# Side-chain replacements in a minibinder for a DUF4286 family protein

Target, a DUF4286 family protein: MARFIQMIQTNCKDKAREAEFNEWYNKVHLPDIMETPGFLGATRYEIVLPATGEAKFLAIYEIEADDLEAARKALSENMARKRAAGRFSDLVEIVPPSKAYREISSYRVTGGCRK

Starting binder: SPEEKMKRDVRAQLNIILKYIYKELAAQGITKPTKKQLRAKTAEVMKDVELHFSDKAIAYLKELMEKVAEKAN

Backbone model:
Amino acid sequence: MARFIQMIQTNCKDKAREAEFNEWYNKVHLPDIMETPGFLGATRYEIVLPATGEAKFLAIYEIEADDLEAARKALSENMARKRAAGRFSDLVEIVPPSKAYREISSYRVTGGCRK
Amino acid sequence: SPEEKMKRDVRAQLNIILKYIYKELAAQGITKPTKKQLRAKTAEVMKDVELHFSDKAIAYLKELMEKVAEKAN
């Protein structure tokens, strides 16, 4: 069993509907993804210094699996079911790259409590 | 129709993917990519994006990307 992250970069197609896009992503899409076996959690980020051609949003998915490709296939199958159920937003743009990384080390600062 | 909507969504996504492909090739010093170079980079990028599309949408995206590659050097 190994740990990985999967990065996904996105924009909202329509800047005027960005709040709607983020509401869907955070409250519908992320929980739906987490139903996939091996997916442990997700964190979304907004770019700090916007630049031409860079995605505004980044999602980091944490995965624990023996076989990353099997976990990615299970996600794809789960997402196909969610699309069929009408649970997808029309507003999402996917911005390459969508790289995965295997965890090789971890460190946390002691006493860094936050809300 | 659902199929027409899917095709519109794929065409919009194609432009974003192509911008990325040409940017990456240019960063490698390739400003006039060959058919082979485009196909290779497309294969890499398709692995990155397939999570987000249905099998039908992936098939259509691959069809459009091949048309782009056929017009290259």
């Amino acid at each position: 069993m190994a740990r990985f992250i999967q990065m996904i970069q996105t924009n909202c197609k329509d800047k005027a509907r960005e709040a709607e896009f983020n509401e869907w992503y955070n409250k519908v899409h992320l929980p739906d993804i987490m139903e996939t076996p091996g997916f442990l959690g997700a964190t979304r980020y907004e770019i700090v210094l916007p630049a031409t051609g860079e995605a505004k949003f980044l999602a980091i998915y944490e995965i624990e699996a023996d076989d990353l490709e099997a976990a990615r296939k299970a996600l794809s199958e789960n997402m196909a079911r969610k699309r069929a159920a009408g649970r997808f937003s029309d507003l999402v743009e996917i911005v390459p790259p969508s790289k995965a990384y295997r965890e090789i080390s971890s460190y946390r600062v002691t006493g860094g409590c936050r809300k | 129709s659902p199929e027409e909507k899917m095709k519109r969504d794929v065409r919009a996504q194609l432009n974003i993917i192509l911008k990325y492909i040409y940017k990456e090739l240019a960063a490698q010093g390739i400003t006039k990519p060959t058919k082979k170079q485009l196909r290779a980079k497309t294969a890499e990028v398709m692995k990155d994006v397939e999570l987000h599309f249905s099998d039908k949408a992936i098939a259509y995206l691959k069809e459009l990307m091949e048309k782009v590659a056929e017009k290259a050097n």

All structures and binding outcomes here were predicted computationally, and none was measured in an experiment.

## The binder's helices along target residues 93 to 98

The first step was D48E, in binder helix 2. Of the starting design and this variant, neither was predicted to be the better binder. Asp48 had rested against the target's Ser98, and the longer glutamate kept that contact while also reaching Ile8. The extra reach brought no evident benefit, and the starting design remained the running best.

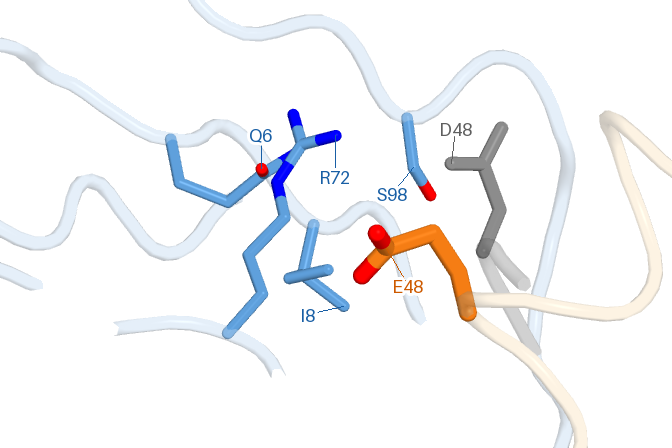
D48E near target Gln6, Ile8, Arg72 and Ser98, with the old binder overlaid on the new pose, the old side chain gray, the new one orange and target residues blue. Only one of the repeated predictions is pictured each time, with dashes for its possible hydrogen bonds; a bond that most other predictions lack is treated as absent in the text.

The I16M variant, changed in helix 1, was compared with the running best, and its predicted binding was judged worse. Methionine met the target's Glu93 and Val95 just as isoleucine had, but the binder's Val45 lost touch with target Pro96. A flexible chain may have supported the interface less well than a compact, branched one.

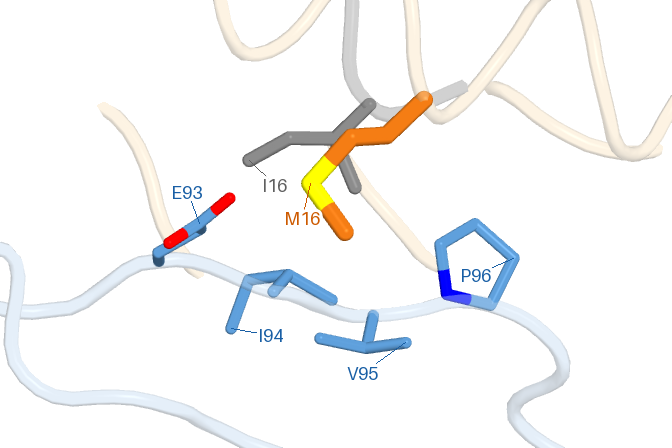
I16M beside target Glu93, Ile94, Val95 and Pro96.

With Q13L, also in helix 1, predicted binding was far poorer. Gln13 had lain against the target's Ile94 and formed a hydrogen bond to its backbone. Leucine cannot make that side-chain bond, and the variant could not be placed reliably on the target, which suggested that the bond helped to locate the helix.

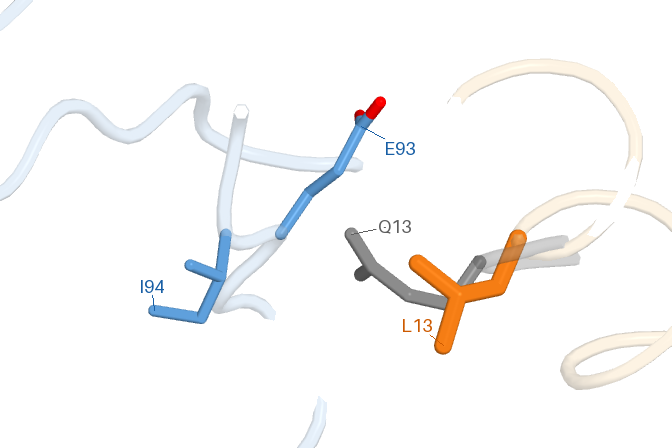
Q13L beside target Glu93 and Ile94.

Against the running best, the I17F variant won on predicted affinity. Ile17, in helix 1, had only grazed the target's Pro96, whereas phenylalanine lay against both Pro96 and Ile94. The larger ring probably covered this nonpolar patch more fully. Among other shifts, the binder's Asp48 and Glu50 gained hydrogen bonds to target Ser98 and Ser76, respectively. I17F was carried forward.

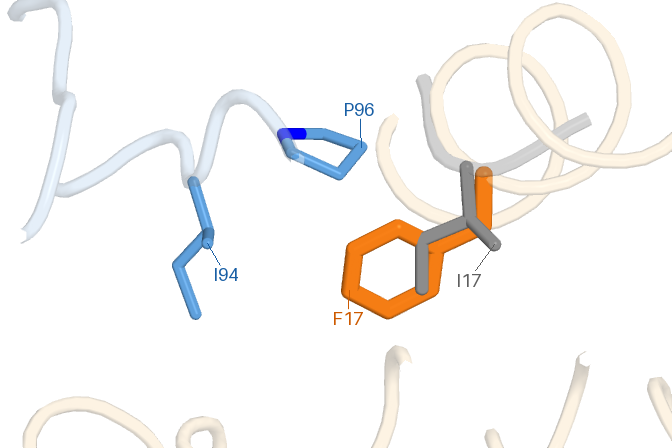
I17F beside target Ile94 and Pro96.

The next step was Q13R. Of the two designs, the running best was by far the better predicted binder. Glutamine's hydrogen bond to the backbone of target Ile94 gave way to a complex whose arrangement was uncertain. Arginine can donate hydrogen bonds, so polarity alone seemed insufficient, and glutamine's length and neutral amide probably mattered.

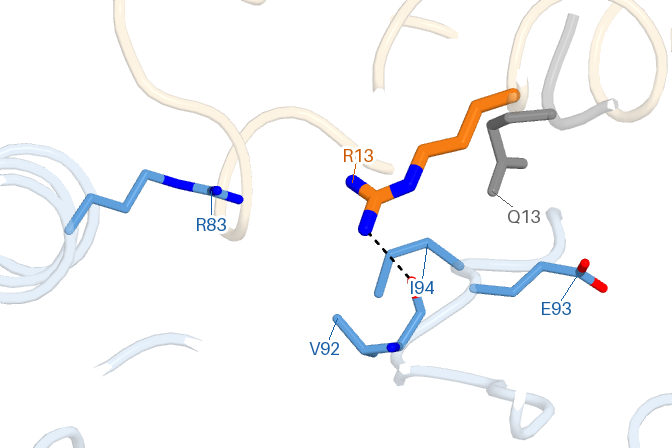
Q13R near target Arg83, Val92, Glu93 and Ile94.

## Positions 42, 51 and 52 of binder helix 2

The T42F variant was assessed next, and its computed binding was judged far better than that of the running best. Neither threonine nor phenylalanine touched the target consistently. Elsewhere, the binder's His52 gained contact with target Ile8 and its Ser54 with Phe88, while binder Lys5 lost its salt bridge to Asp90 and Leu51 lost its contacts with Ile8 and His29. These changes did not explain so large a gain. The ring may have steadied the binder's own fold, though that was conjecture. T42F joined I17F in the running best.

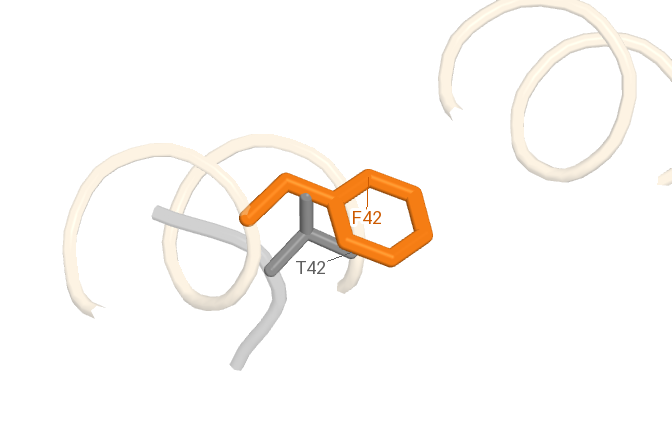
T42F, with no target residue near enough to be drawn.

With L51W, binding was expected to be poorer. Leu51 had sat against Leu75 and Met79 on a target helix. Tryptophan kept both, spread to Ile8, Ile33, Tyr61 and Ser76, and made a backbone hydrogen bond to Arg83. The binder's Asp48 meanwhile gave up its contact with target Ile94 and its hydrogen bond to Ser98, gaining a salt bridge to Arg72. The bulky indole may have pushed helix 2 into a less favorable position despite touching more of the target.

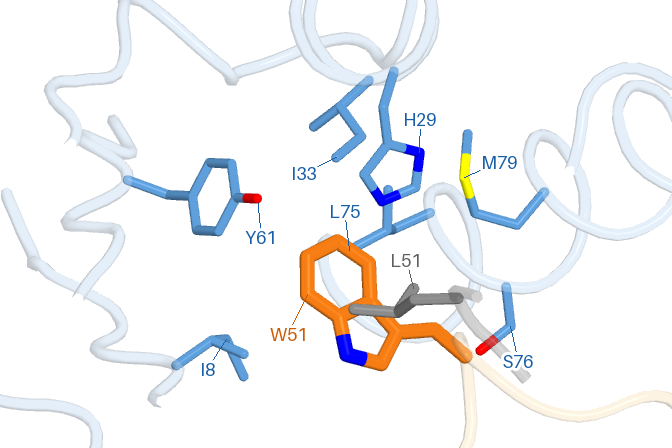
L51W among target Ile8, His29, Ile33, Tyr61, Leu75, Ser76 and Met79.

The H52F variant beat the running best on predicted affinity. His52 had occupied a pocket formed by the target's Ile8, Tyr25, His29 and Val92, with hydrogen bonds to Tyr25 and His29 and a backbone bond to Ser89. Phenylalanine gave up those bonds but kept the packing and extended it to Thr10, Trp24 and Ile94. In this largely aromatic and aliphatic pocket, a nonpolar ring appeared to be worth more than the polar bonds. H52F was kept.

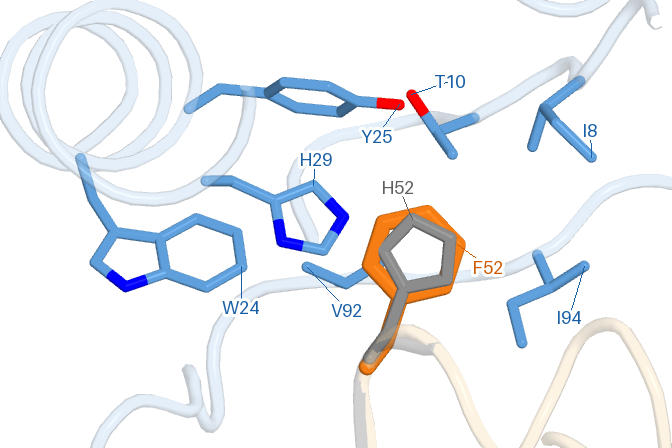
H52F among target Ile8, Thr10, Trp24, Tyr25, His29, Val92 and Ile94.

Between the new running best and its F52Q variant, the running best was predicted to bind far better. Glutamine formed hydrogen bonds to the target's Tyr25 and His29, as histidine had, and still touched Val92 and Ile94. It lost the ring's contact with Ile8, Thr10 and Trp24, however, and the binder's Ser54 came away from target Phe88. Hydrogen bonding apparently could not compensate for a poorly filled pocket.

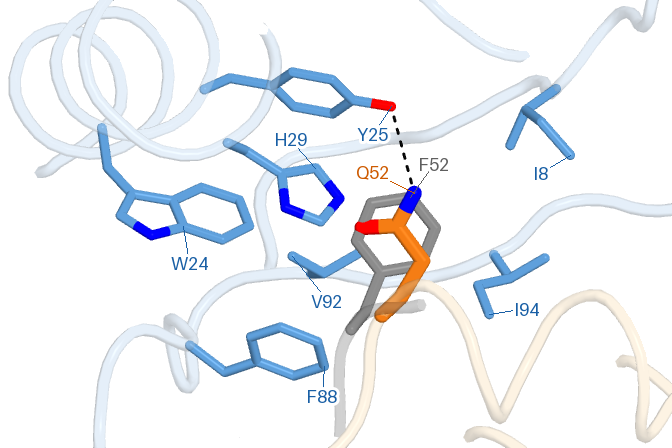
F52Q among target Ile8, Trp24, Tyr25, His29, Phe88, Val92 and Ile94.

## Binder side chains around target Ile94

When F17D was compared with the running best, its predicted binding was judged worse. Where Phe17 had covered the target's Ile94 and Pro96, aspartate only brushed Pro96. A short, charged side chain was probably a poor match for this nonpolar surface, in keeping with the earlier gain from enlarging the residue.

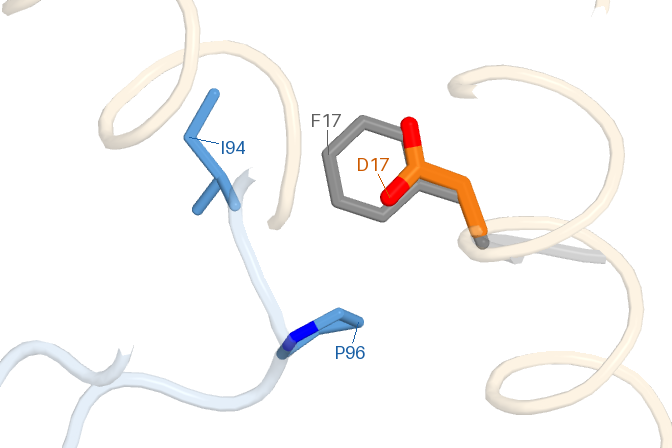
F17D beside target Ile94 and Pro96.

With V49A, in helix 2, expected binding was comparable. Valine had leaned on the target's Ile94, which alanine scarcely reached. The binder's Phe52 gained a backbone hydrogen bond with target Ser89 and its Phe53 met Val92, while Lys47 and Glu50 lost their polar links to target Glu69 and Ser76. These shifts may have balanced out, and Val49 stayed.

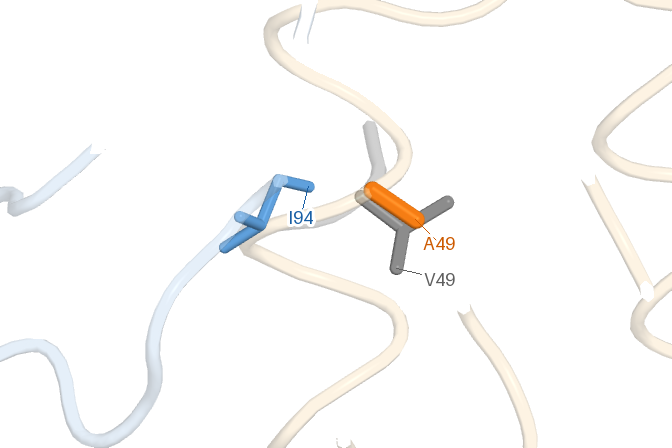
V49A beside target Ile94.

Against the running best, the F52N variant lost heavily on predicted affinity. Of the target residues that had surrounded phenylalanine, asparagine reached only Val92 and Ile94, and it lacked glutamine's hydrogen bonds. The binder's Ser54 again parted from target Phe88. Both amides thus pointed to a need for a ring that fills the pocket.

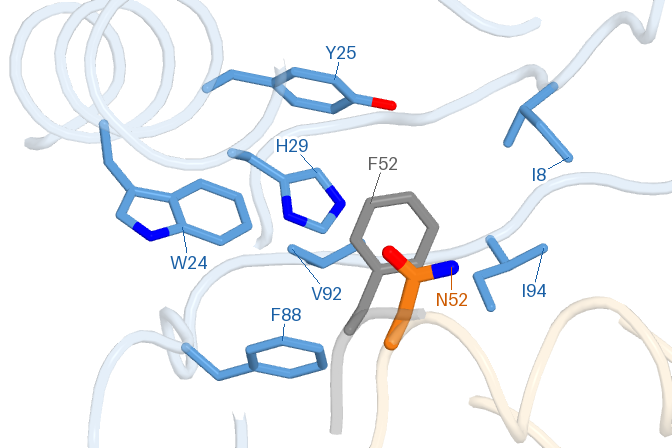
F52N among target Ile8, Trp24, Tyr25, His29, Phe88, Val92 and Ile94.

## Along helix 1 and across to position 48

Of the running best and the K5N variant, neither had the advantage in predicted binding. Lys5, near the start of helix 1, had already lost its salt bridge to target Asp90 and sat near the target's Lys13, another positive charge. Asparagine removed that pairing and found no lasting partner. The position seemed to contribute little, and Lys5 stayed.

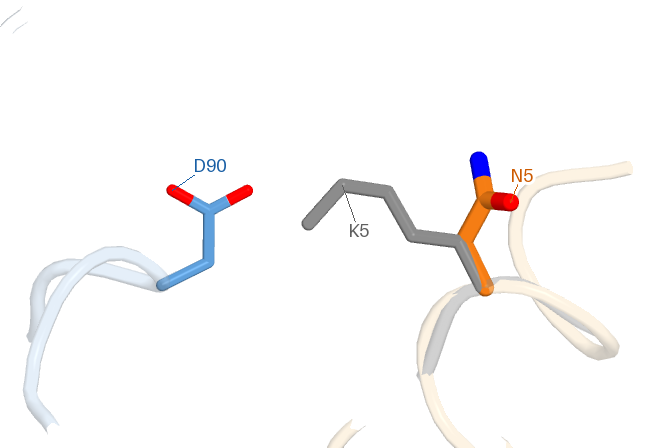
K5N near target Asp90.

The Y20K variant, changed farther along helix 1, was computed to bind worse than the running best. Tyr20 had lain across the target's Pro96 and Pro97, whereas lysine touched only Pro96. Aromatic faces stack well against proline rings, and a slender, charged chain probably could not offer the same cover.

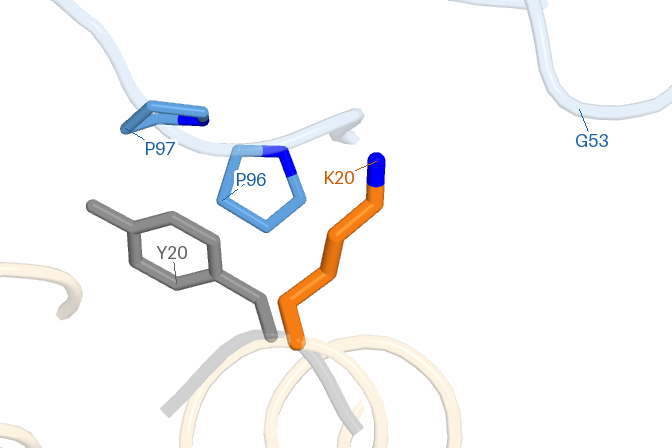
Y20K near target Gly53, Pro96 and Pro97.

With Q13Y, binding was likely to be far poorer, according to the prediction. Tyrosine still lay against the target's Ile94 but lacked glutamine's hydrogen bond to its backbone. The binder's Ile16, Asp48 and Ser54 also lost contact with target Glu93, Ile94 and Phe88, respectively. Together with leucine and arginine, this result suggested that the position needed a precisely placed polar group.

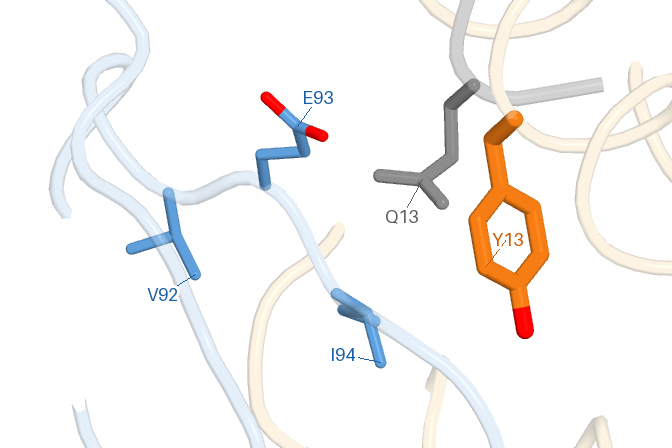
Q13Y beside target Val92, Glu93 and Ile94.

The D48L variant tied with the running best on predicted affinity. Asp48 had touched the target's Ile94 and formed a hydrogen bond to Ser98. Leucine rested against both without the bond, and the binder's Lys47 lost its salt bridge to target Glu69. As glutamate had also been tolerated, neither the charge nor the exact length seemed essential here. Asp48 stayed.

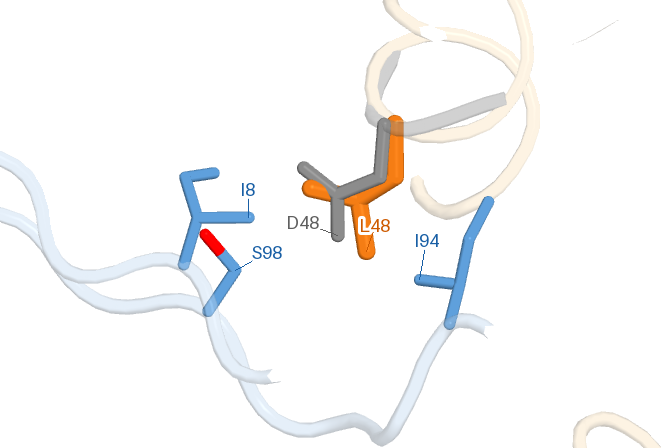
D48L near target Ile8, Ile94 and Ser98.

## The resulting design and the target's preferences

The best design overall carried I17F+T42F+H52F. It was predicted to bind far better than the starting design, and its interface was modelled with confidence.

Final binder: SPEEKMKRDVRAQLNIFLKYIYKELAAQGITKPTKKQLRAKFAEVMKDVELFFSDKAIAYLKELMEKVAEKAN

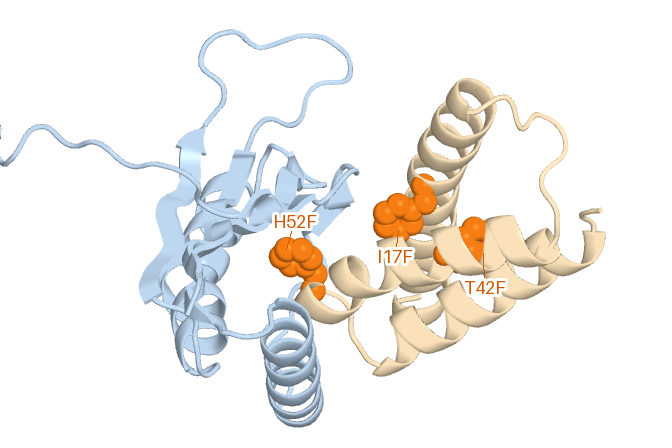
The whole final complex, with the target pale blue, the binder pale orange and the side chains that differ from the start shown as orange spheres.

The predictions favored an interface built around the target's Ile94 and the pocket beside it. Binder position 13 called for glutamine, bonded to the Ile94 backbone, with leucine, arginine and tyrosine all far worse. Position 52 called for phenylalanine in the pocket lined by target Ile8, Thr10, Trp24, Tyr25, His29 and Val92, where histidine did less well and amides did far worse than phenylalanine.

Aromatic side chains were also favored at binder positions 17 and 20, covering target Ile94, Pro96 and Pro97. Phenylalanine at position 42 gave the largest predicted gain without steady contact of its own, for reasons that remained unclear. Isoleucine was preferred to methionine at position 16, and leucine to tryptophan at 51, while positions 5, 48 and 49 tolerated the replacements tried.

The predictions argued against losing the Gln13 hydrogen bond, putting polar amides in the pocket, trading the rings over the target's prolines for charged chains, and adding bulk at position 51 merely to touch more of the target.